# Editing a nanobody against a bacterial four-helix bundle

The target is a bacterial four-helix bundle protein, and the sequence used here may be one domain of it. The binder is a 119-residue nanobody.

Target sequence: MATWTRFEELDAWKKARELNKRVYRLTRQPPMSKDYGLCDQMRRSSLSVMCNIAEGFERGSRNEFIQFLGYAKGSAGEVRAQLVAAIDAPYIDEATFEEMTALAVQVGQVIAGLIRYLQRSGIRGPRHQTFADAE

Starting nanobody: QWQLVESGGGLVQAGGSLRLSCTASGFTSSNYYMGWYRQTAGNEREWVAFIINGGVAFYADSVKGRFTISRDNAKNTVYLQMNSLKPEDTAVYYCATFNRRSPSSGSYWGQGTPVTVSS

Folding the sequences together gives this model.
Amino acid sequence: MATWTRFEELDAWKKARELNKRVYRLTRQPPMSKDYGLCDQMRRSSLSVMCNIAEGFERGSRNEFIQFLGYAKGSAGEVRAQLVAAIDAPYIDEATFEEMTALAVQVGQVIAGLIRYLQRSGIRGPRHQTFADAE
Amino acid sequence: QWQLVESGGGLVQAGGSLRLSCTASGFTSSNYYMGWYRQTAGNEREWVAFIINGGVAFYADSVKGRFTISRDNAKNTVYLQMNSLKPEDTAVYYCATFNRRSPSSGSYWGQGTPVTVSS
């Protein structure tokens, strides 16, 4: 049975952080770096994955955590869509597109797995503590 | 309509400190994250720090341990305390918001406040 005391311990958050680092590295490379609008949107979407996971965890309620994980999963989906725009422009090659897309998909999958875990198990909290139903 | 007003920028020697503030008006929803970005000459805007509900803060690796973001909800203001400043921190600093549910669907930016760190 998994227990967490801080959001940084979550596999979902670690993967989201990896995605965000890769997005910032990618968006600094020309020619993509010159499309300020796309780069700004992609950076915001990848950072939002991290922020929503962290906020959901910090609210302490299982139902709120699941809801914010849903927001985070949606933001990972936005990165996937933006990567399609990047290859269609074109700004990135097929190898880069495949690698970055695989990472964004993996982030979504890890988040979805965490959601299912929380829905099935009745797990109360990330540390030997419970997510109280009505805190 | 959103308005973001930054202040606190200026000239400071390396090792010094500055405190930036950003006051939001027209803010009507808790669905927005607020944060700080910066832009150096000839480069893209880069993320510096965010703060989420509950006061948890996130920092770019380049500023972690030196910068602290905080907020005053009563004044609808976020702050960036910048300590141990280095010449590479020289930039125009922008306060920005983005939607937590739809982060790609637009953001609001301030005008920016210039910070110069001399060696």
């Amino acid at each position: 049975m998994a227990t967490w005391t801080r959001f940084e311990e979550l596999d979902a958050w670690k993967k989201a952080r990896e995605l965000n680092k890769r997005v910032y590295r990618l968006t600094r490379q020309p020619p993509m770096s010159k499309d300020y609008g796309l780069c700004d949107q992609m950076r915001r979407s990848s950072l939002s994955v991290m922020c929503n996971i962290a906020e959901g965890f910090e609210r302490g309620s299982r139902n709120e955590f699941i809801q914010f994980l849903g927001y985070a999963k949606g933001s990972a989906g936005e990165v996937r869509a933006q990567l399609v725009a990047a290859i269609d422009a074109p700004y990135i090659d097929e190898a880069t597109f495949e690698e970055m897309t695989a990472l964004a998909v993996q982030v979504g999958q890890v988040i979805a797995g965490l959601i299912r875990y929380l829905q099935r198990s009745g797990i109360r909290g990330p540390r030997h503590q419970t997510f109280a139903d009505a805190e | 309509q959103w308005q973001l007003v930054e202040s606190g920028g200026g000239l400071v020697q390396a090792g010094g400190s500055l405190r930036l503030s950003c006051t939001a008006s027209g803010f009507t929803s808790s669905n927005y994250y607020m944060g700080w970005y910066r832009q150096t000459a000839g480069n893209e805007r880069e993320w510096v720090a965010f703060i989420i509900n509950g006061g948890v803060a996130f920092y770019a690796d380049s500023v972690k341990g030196r910068f602290t973001i905080s907020r005053d909800n009563a004044k609808n203001t976020v702050y960036l305390q910048m300590n141990s400043l280095k010449p590479e921190d020289t930039a125009v600093y922008y306060c920005a918001t983005f939607n937590r549910r739809s982060p790609s669907s637009g953001s609001y930016w301030g005008q920016g406040t210039p910070v110069t760190v001399s060696s």

The site lies on the target's helices, where nonpolar side chains such as Leu47, Met50 and Cys51 sit among polar and charged ones such as Arg44, Asn52 and Glu55. Residues are numbered sequentially along each chain, with no antibody numbering scheme.

All structures, and all effects of edits on binding, are computed rather than measured. Each variant is made from the baseline, the best design so far. The first baseline is the starting nanobody, which the model cannot place reliably on the target.

## Ser104Asp

Logged Ser104Asp. Predicted affinity for the target: worsened. The edit puts a negative charge in place of a small hydroxyl side chain in CDR3, the nanobody's third binding loop. Neither version has a dependable bound structure, so contacts cannot explain the loss. Ser104 stays.

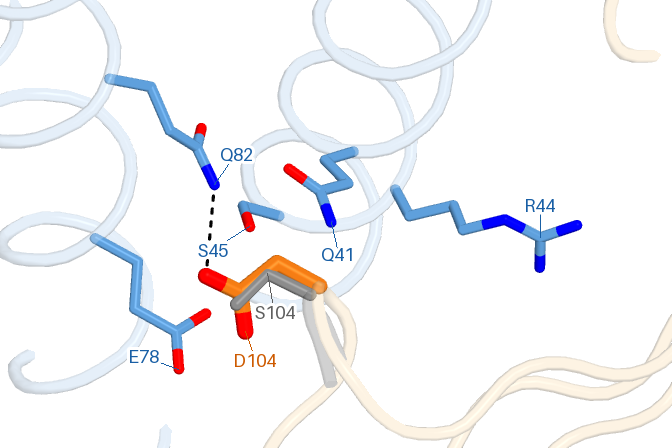
Ser104Asp, with the old side chain in gray, the new one in orange, and target Gln41, Arg44, Ser45, Glu78 and Gln82 in blue. The close-ups each come from a single predicted structure, whose polar contacts are dashed; the text follows the consensus of the predictions, so the two can differ.

## Pro103Ala

According to the structural model, Pro103Ala decreases binding to the target. Alanine frees the CDR3 backbone from the constraint of the proline ring. A looser loop could be the cost, but the placement is uncertain both before and after. The edit is dropped.

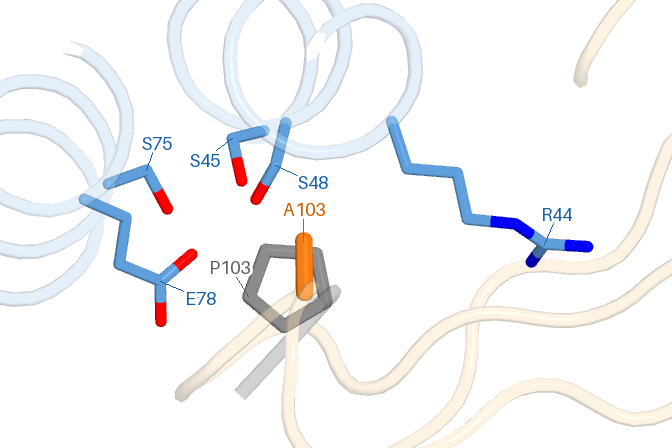
Pro103Ala, shown with target Arg44, Ser45, Ser48, Ser75 and Glu78.

## Phe50Tyr

Model output for Phe50Tyr: essentially unaltered binding to the target. The edit keeps a large aromatic ring in CDR2 and adds a hydroxyl. The nanobody still finds no well-defined position on the target, and the baseline stands.

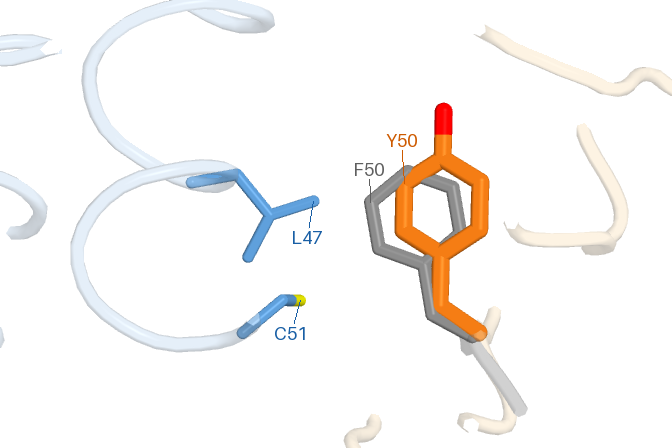
Phe50Tyr, shown with target Leu47 and Cys51.

## Pro103His

Modeling suggests that, upon Pro103His, the binder loses affinity for the target. Again there are no reliable contacts to read. A small side chain and a larger polar one both fall short here, which hints that proline itself is useful to CDR3. Pro103 stays.

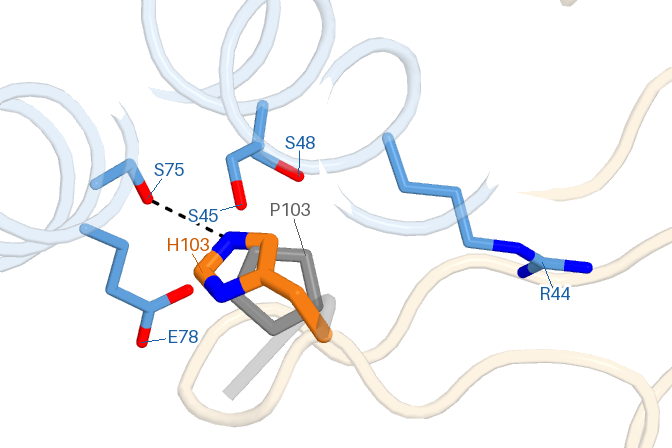
Pro103His, shown with target Arg44, Ser45, Ser48, Ser75 and Glu78.

## Asn53Ser

Logged Asn53Ser. Predicted affinity for the target: improved. The complex now has a credible structure, in which Ser53 of CDR2 hydrogen-bonds to target Glu55. Serine is shorter than asparagine and may hold its donor at a better distance from the carboxylate, though there is no reliable asparagine geometry for comparison. This variant becomes the baseline.

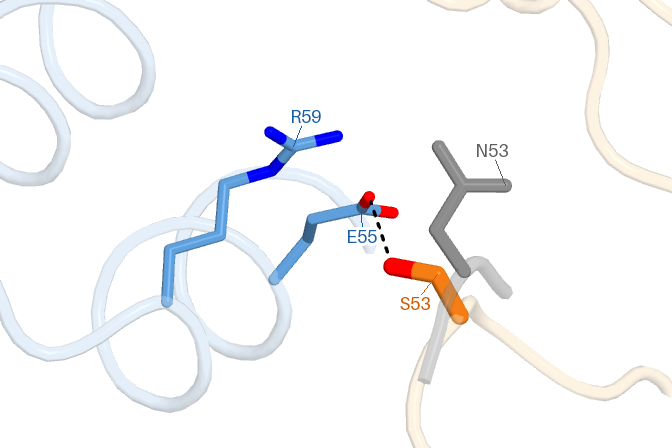
Asn53Ser, shown with target Glu55 and Arg59.

## Gly54Arg

According to the structural model, Gly54Arg decreases binding to the target. Gly54 in CDR2 has no consistent target contact, whereas arginine lies against target Glu58 and Arg59 and hydrogen-bonds to their backbone. Binder Asp61 also gains salt bridges to target Arg17 and Lys21.

These added contacts do not explain the loss. The loop may need glycine's backbone freedom, or a positive charge may sit poorly beside target Arg59. Gly54 stays.

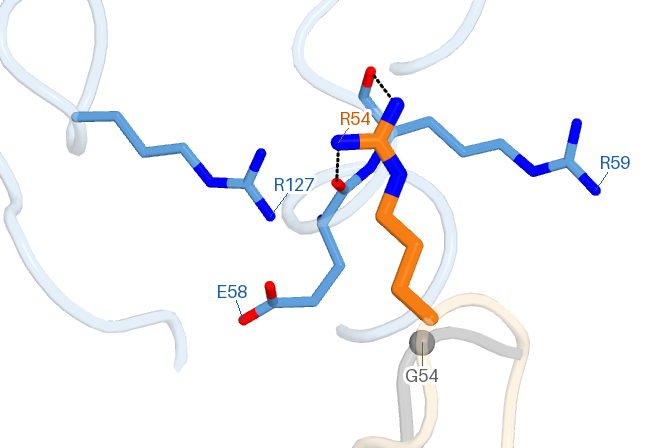
Gly54Arg, shown with target Glu58, Arg59 and Arg127.

## Arg100Gln

Model output for Arg100Gln: severely impaired binding to the target. In the baseline, Arg100 of CDR3 forms a salt bridge with target Glu55, rests against target Phe68, and hydrogen-bonds through its backbone to target Ser48 and Asn52. It also lies near the like charge of target Arg59.

With glutamine, the model no longer places the nanobody reliably. The pairing with Glu55 probably outweighs any repulsion from Arg59. The edit is dropped.

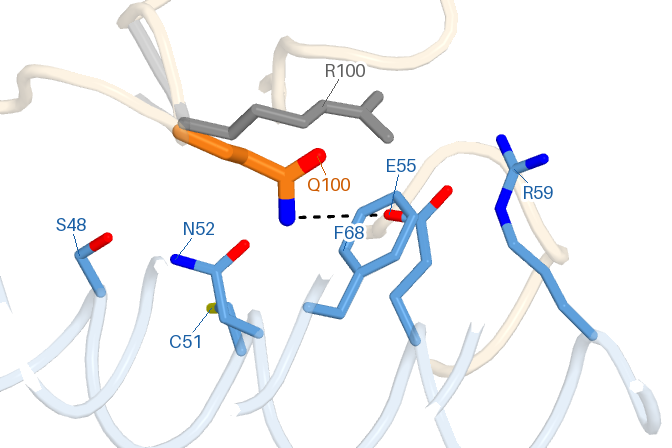
Arg100Gln, shown with target Ser48, Asn52, Glu55, Arg59 and Phe68.

## Phe50Pro

Modeling suggests that, upon Phe50Pro, the binder gains a great deal of affinity for the target. Phenylalanine touches target Leu47, while proline fits against both Leu47 and Cys51.

The framework contacts shift too. Binder Tyr37 now meets target Leu47, and binder Glu44 and Glu46 settle against target Tyr24. Target Arg43 loses its salt bridge with binder Glu44 and its hydrogen bond with the backbone of binder Arg45, and binder Val56 leaves target Phe7.

A compact nonpolar ring plausibly lets this face of the nanobody seat better on the helix. That would also fit the neutral result for tyrosine, which keeps the bulk. The baseline now carries Asn53Ser/Phe50Pro.

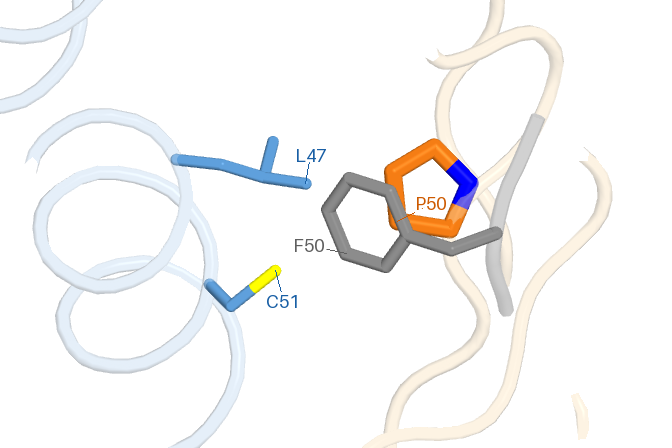
Phe50Pro, shown with target Leu47 and Cys51.

## Arg100Tyr

Logged Arg100Tyr. Predicted affinity for the target: greatly worsened. Tyrosine keeps the backbone hydrogen bond to target Asn52 and lies against target Phe68 and Tyr71, but gives up the salt bridge to target Glu55. Target Arg44 also loses its contacts with binder Phe98 and Ser107, and binder Glu44 leaves target Tyr24. Aromatic packing appears to be a poor substitute for the charge pair. The baseline stands.

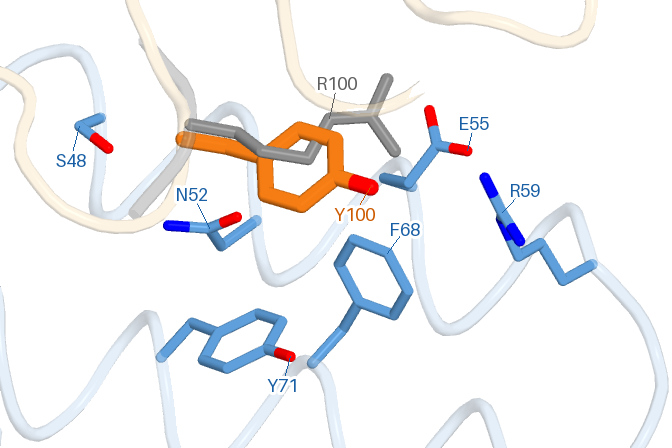
Arg100Tyr, shown with target Asn52, Glu55, Arg59, Phe68 and Tyr71.

## Tyr33Ser

According to the structural model, Tyr33Ser decreases binding to the target. Tyr33 in CDR1 covers target Cys51, Asn52 and Glu55 and hydrogen-bonds to Asn52. Serine also has a hydroxyl, but it makes no lasting contact, presumably for lack of reach.

Binder Glu44 trades its contact with target Tyr24 for a salt bridge to target Arg43, binder Ile52 picks up target Phe7, and binder Ser107 loses its hydrogen bond to target Arg44. The edit is dropped.

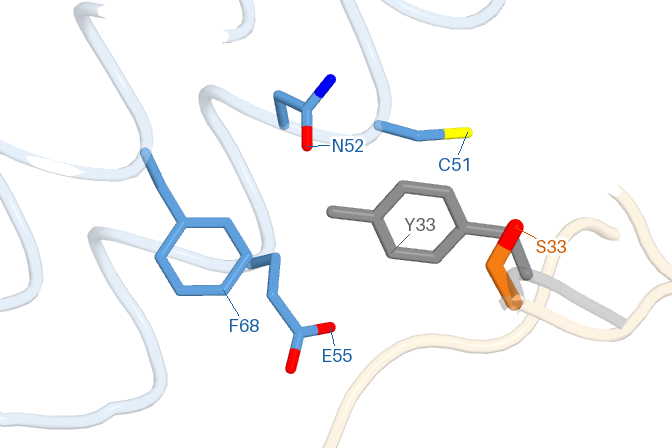
Tyr33Ser, shown with target Cys51, Asn52, Glu55 and Phe68.

## Arg100Ser

Model output for Arg100Ser: severely impaired binding to the target. The backbone hydrogen bond to target Asn52 survives, while the salt bridge to target Glu55 and the like-charge approach to target Arg59 both disappear. No contacts change elsewhere, so this variant points fairly directly to the value of arginine's long, charged side chain. Arg100 stays.

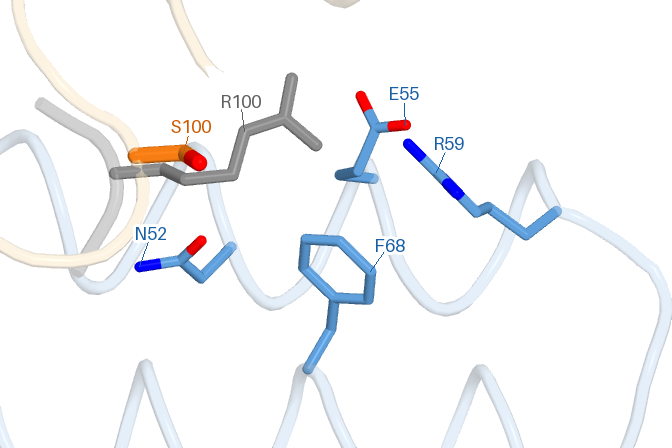
Arg100Ser, shown with target Asn52, Glu55, Arg59 and Phe68.

## Ser102Arg

Modeling suggests that, upon Ser102Arg, the binder retains about the same affinity for the target. Both residues only graze target Glu78 from this CDR3 position. Arginine forms no salt bridge with it, so a nearby opposite charge is apparently not enough by itself. The baseline keeps Ser102.

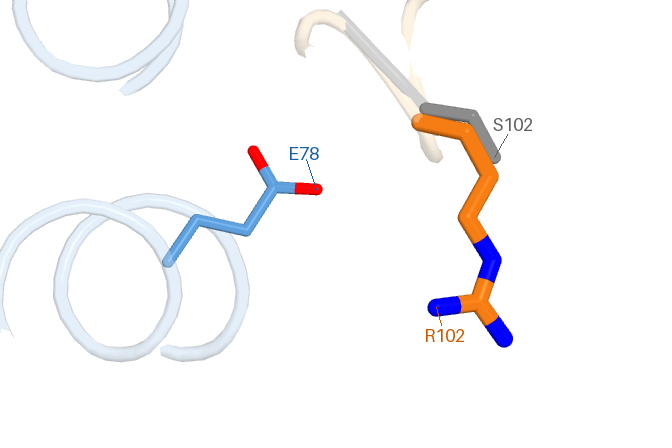
Ser102Arg, shown with target Glu78.

## Arg100Asn

Logged Arg100Asn. Predicted affinity for the target: worsened. Asparagine preserves the backbone hydrogen bond to target Asn52, but its neutral amide cannot form the salt bridge to target Glu55. The loss is milder than with the other replacements here, a difference the contacts do not explain. The edit is dropped.

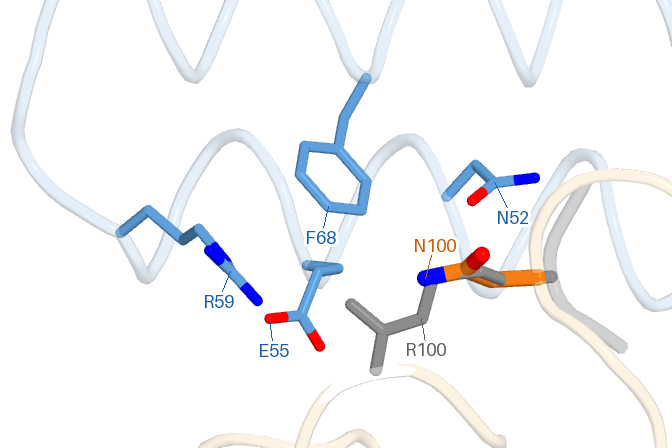
Arg100Asn, shown with target Asn52, Glu55, Arg59 and Phe68.

## Phe98Arg

According to the structural model, Phe98Arg sharply decreases binding to the target. Phe98 in CDR3 lies across target Arg44, Leu47 and Ser48. Arginine still touches Leu47 and hydrogen-bonds to Ser48, but no longer rests on Arg44. Binder Ser104 also loses its hold on target Gln41, and binder Glu46 leaves target Tyr24.

A positive charge is probably unwelcome between a leucine and another arginine, where a flat nonpolar ring can be buried at little cost. Phe98 stays.

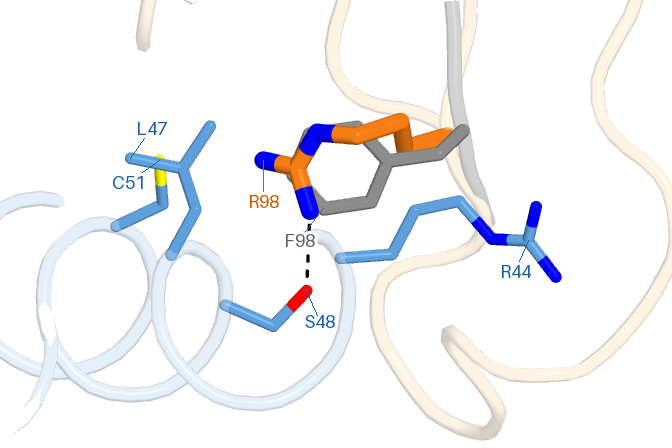
Phe98Arg, shown with target Arg44, Leu47, Ser48 and Cys51.

## Tyr33Phe

Model output for Tyr33Phe: impaired binding to the target. The ring still covers target Cys51, Asn52 and Glu55, but the hydrogen bond to Asn52 goes with the hydroxyl. Binder Pro50 slips off target Leu47, and binder Ser104 and Ser107 lose their hydrogen bonds to target Glu78 and Arg44, respectively. The hydroxyl seems to matter in its own right, perhaps by keeping the wider interface aligned. The baseline stands.

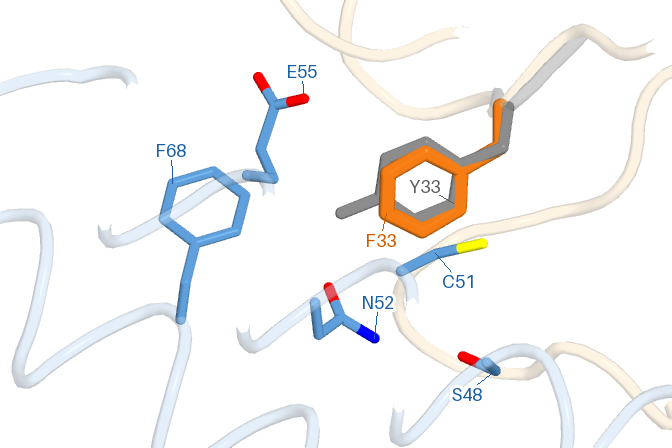
Tyr33Phe, shown with target Ser48, Cys51, Asn52, Glu55 and Phe68.

## Tyr33Lys

Modeling suggests that, upon Tyr33Lys, the binder loses a great deal of affinity for the target. Lysine gives up the ring's packing and the hydrogen bond to target Asn52, and it only brushes target Glu55 despite their opposite charges.

In CDR2, Ile51 gains contact with target Cys51 and Ser53 presses against target Glu55, while Ile52 leaves target Ala54 and Glu55. Binder Glu46 loses target Tyr24. A poorly paired charge at the interface may be why lysine fares worse than serine. Tyr33 stays.

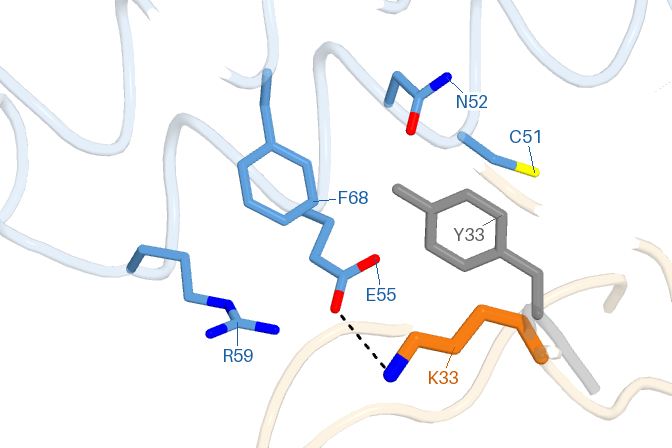
Tyr33Lys, shown with target Cys51, Asn52, Glu55, Arg59 and Phe68.

## Phe98Ile

Logged Phe98Ile. Predicted affinity for the target: worsened. Isoleucine stays against target Arg44 and Leu47 but misses Ser48. In the framework, Glu44 leaves target Tyr24, Glu46 loses its salt bridge to target Arg28, and Trp47 loses its hydrogen bond to target Asn20. New contacts from binder Val56 to target Phe7 and from the backbone of binder Ser104 to target Glu78 do not compensate.

A nonpolar replacement costs less than arginine, but the breadth of the ring appears to count as well. The edit is dropped.

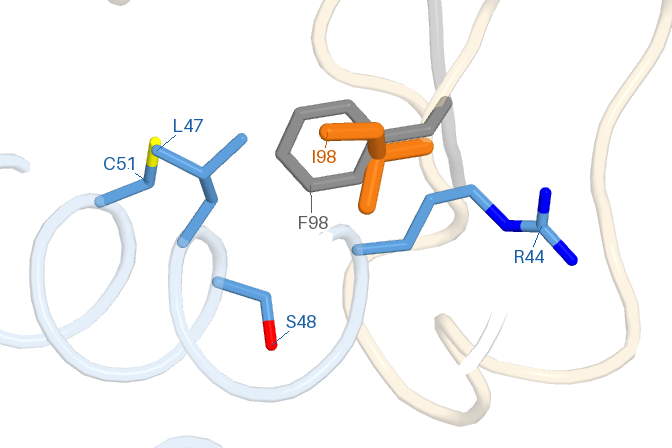
Phe98Ile, shown with target Arg44, Leu47, Ser48 and Cys51.

## Asn53Ser/Phe50Pro

The best design overall carries Asn53Ser/Phe50Pro. It is predicted to bind far better than the starting nanobody, and its interface is modeled with confidence.

Final sequence: QWQLVESGGGLVQAGGSLRLSCTASGFTSSNYYMGWYRQTAGNEREWVAPIISGGVAFYADSVKGRFTISRDNAKNTVYLQMNSLKPEDTAVYYCATFNRRSPSSGSYWGQGTPVTVSS

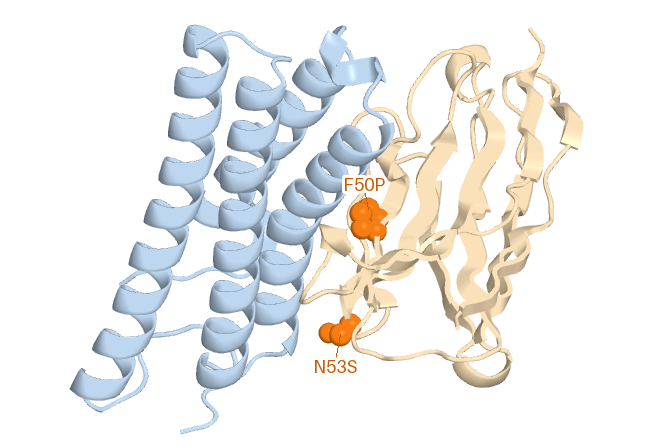
The whole final complex, with the target in pale blue, the nanobody in pale orange, and binder Pro50 and Ser53 as orange spheres.

## What this target wants from a binder

The predictions favor a close nonpolar fit around target Leu47 and Cys51, with compact proline at binder position 50 and a broad aromatic ring at 98. Around target Asn52 and Glu55, they favor well-placed polar groups on the binder: tyrosine at 33 for both ring and hydroxyl, serine at 53 as a hydrogen-bond donor, and arginine at 100 for its salt bridge.

They also favor keeping binder Pro103 and Ser104, which both meet target Arg44 and Glu78 in the final model. Repulsion from Glu78 may explain the result for aspartate at 104. Binder Trp47, Ile52 and Phe58 extend the nonpolar contact, binder Glu44 and Glu46 pair with target Arg28, and binder Asp61 pairs with target Arg17 and Lys21, although no variant tests these directly.

On the binder, the predictions disfavor aromatic bulk at 50, neutral replacements at 100, and a positive charge at 33, 54 or 98. Arginine at 102 is tolerated but brings no predicted gain.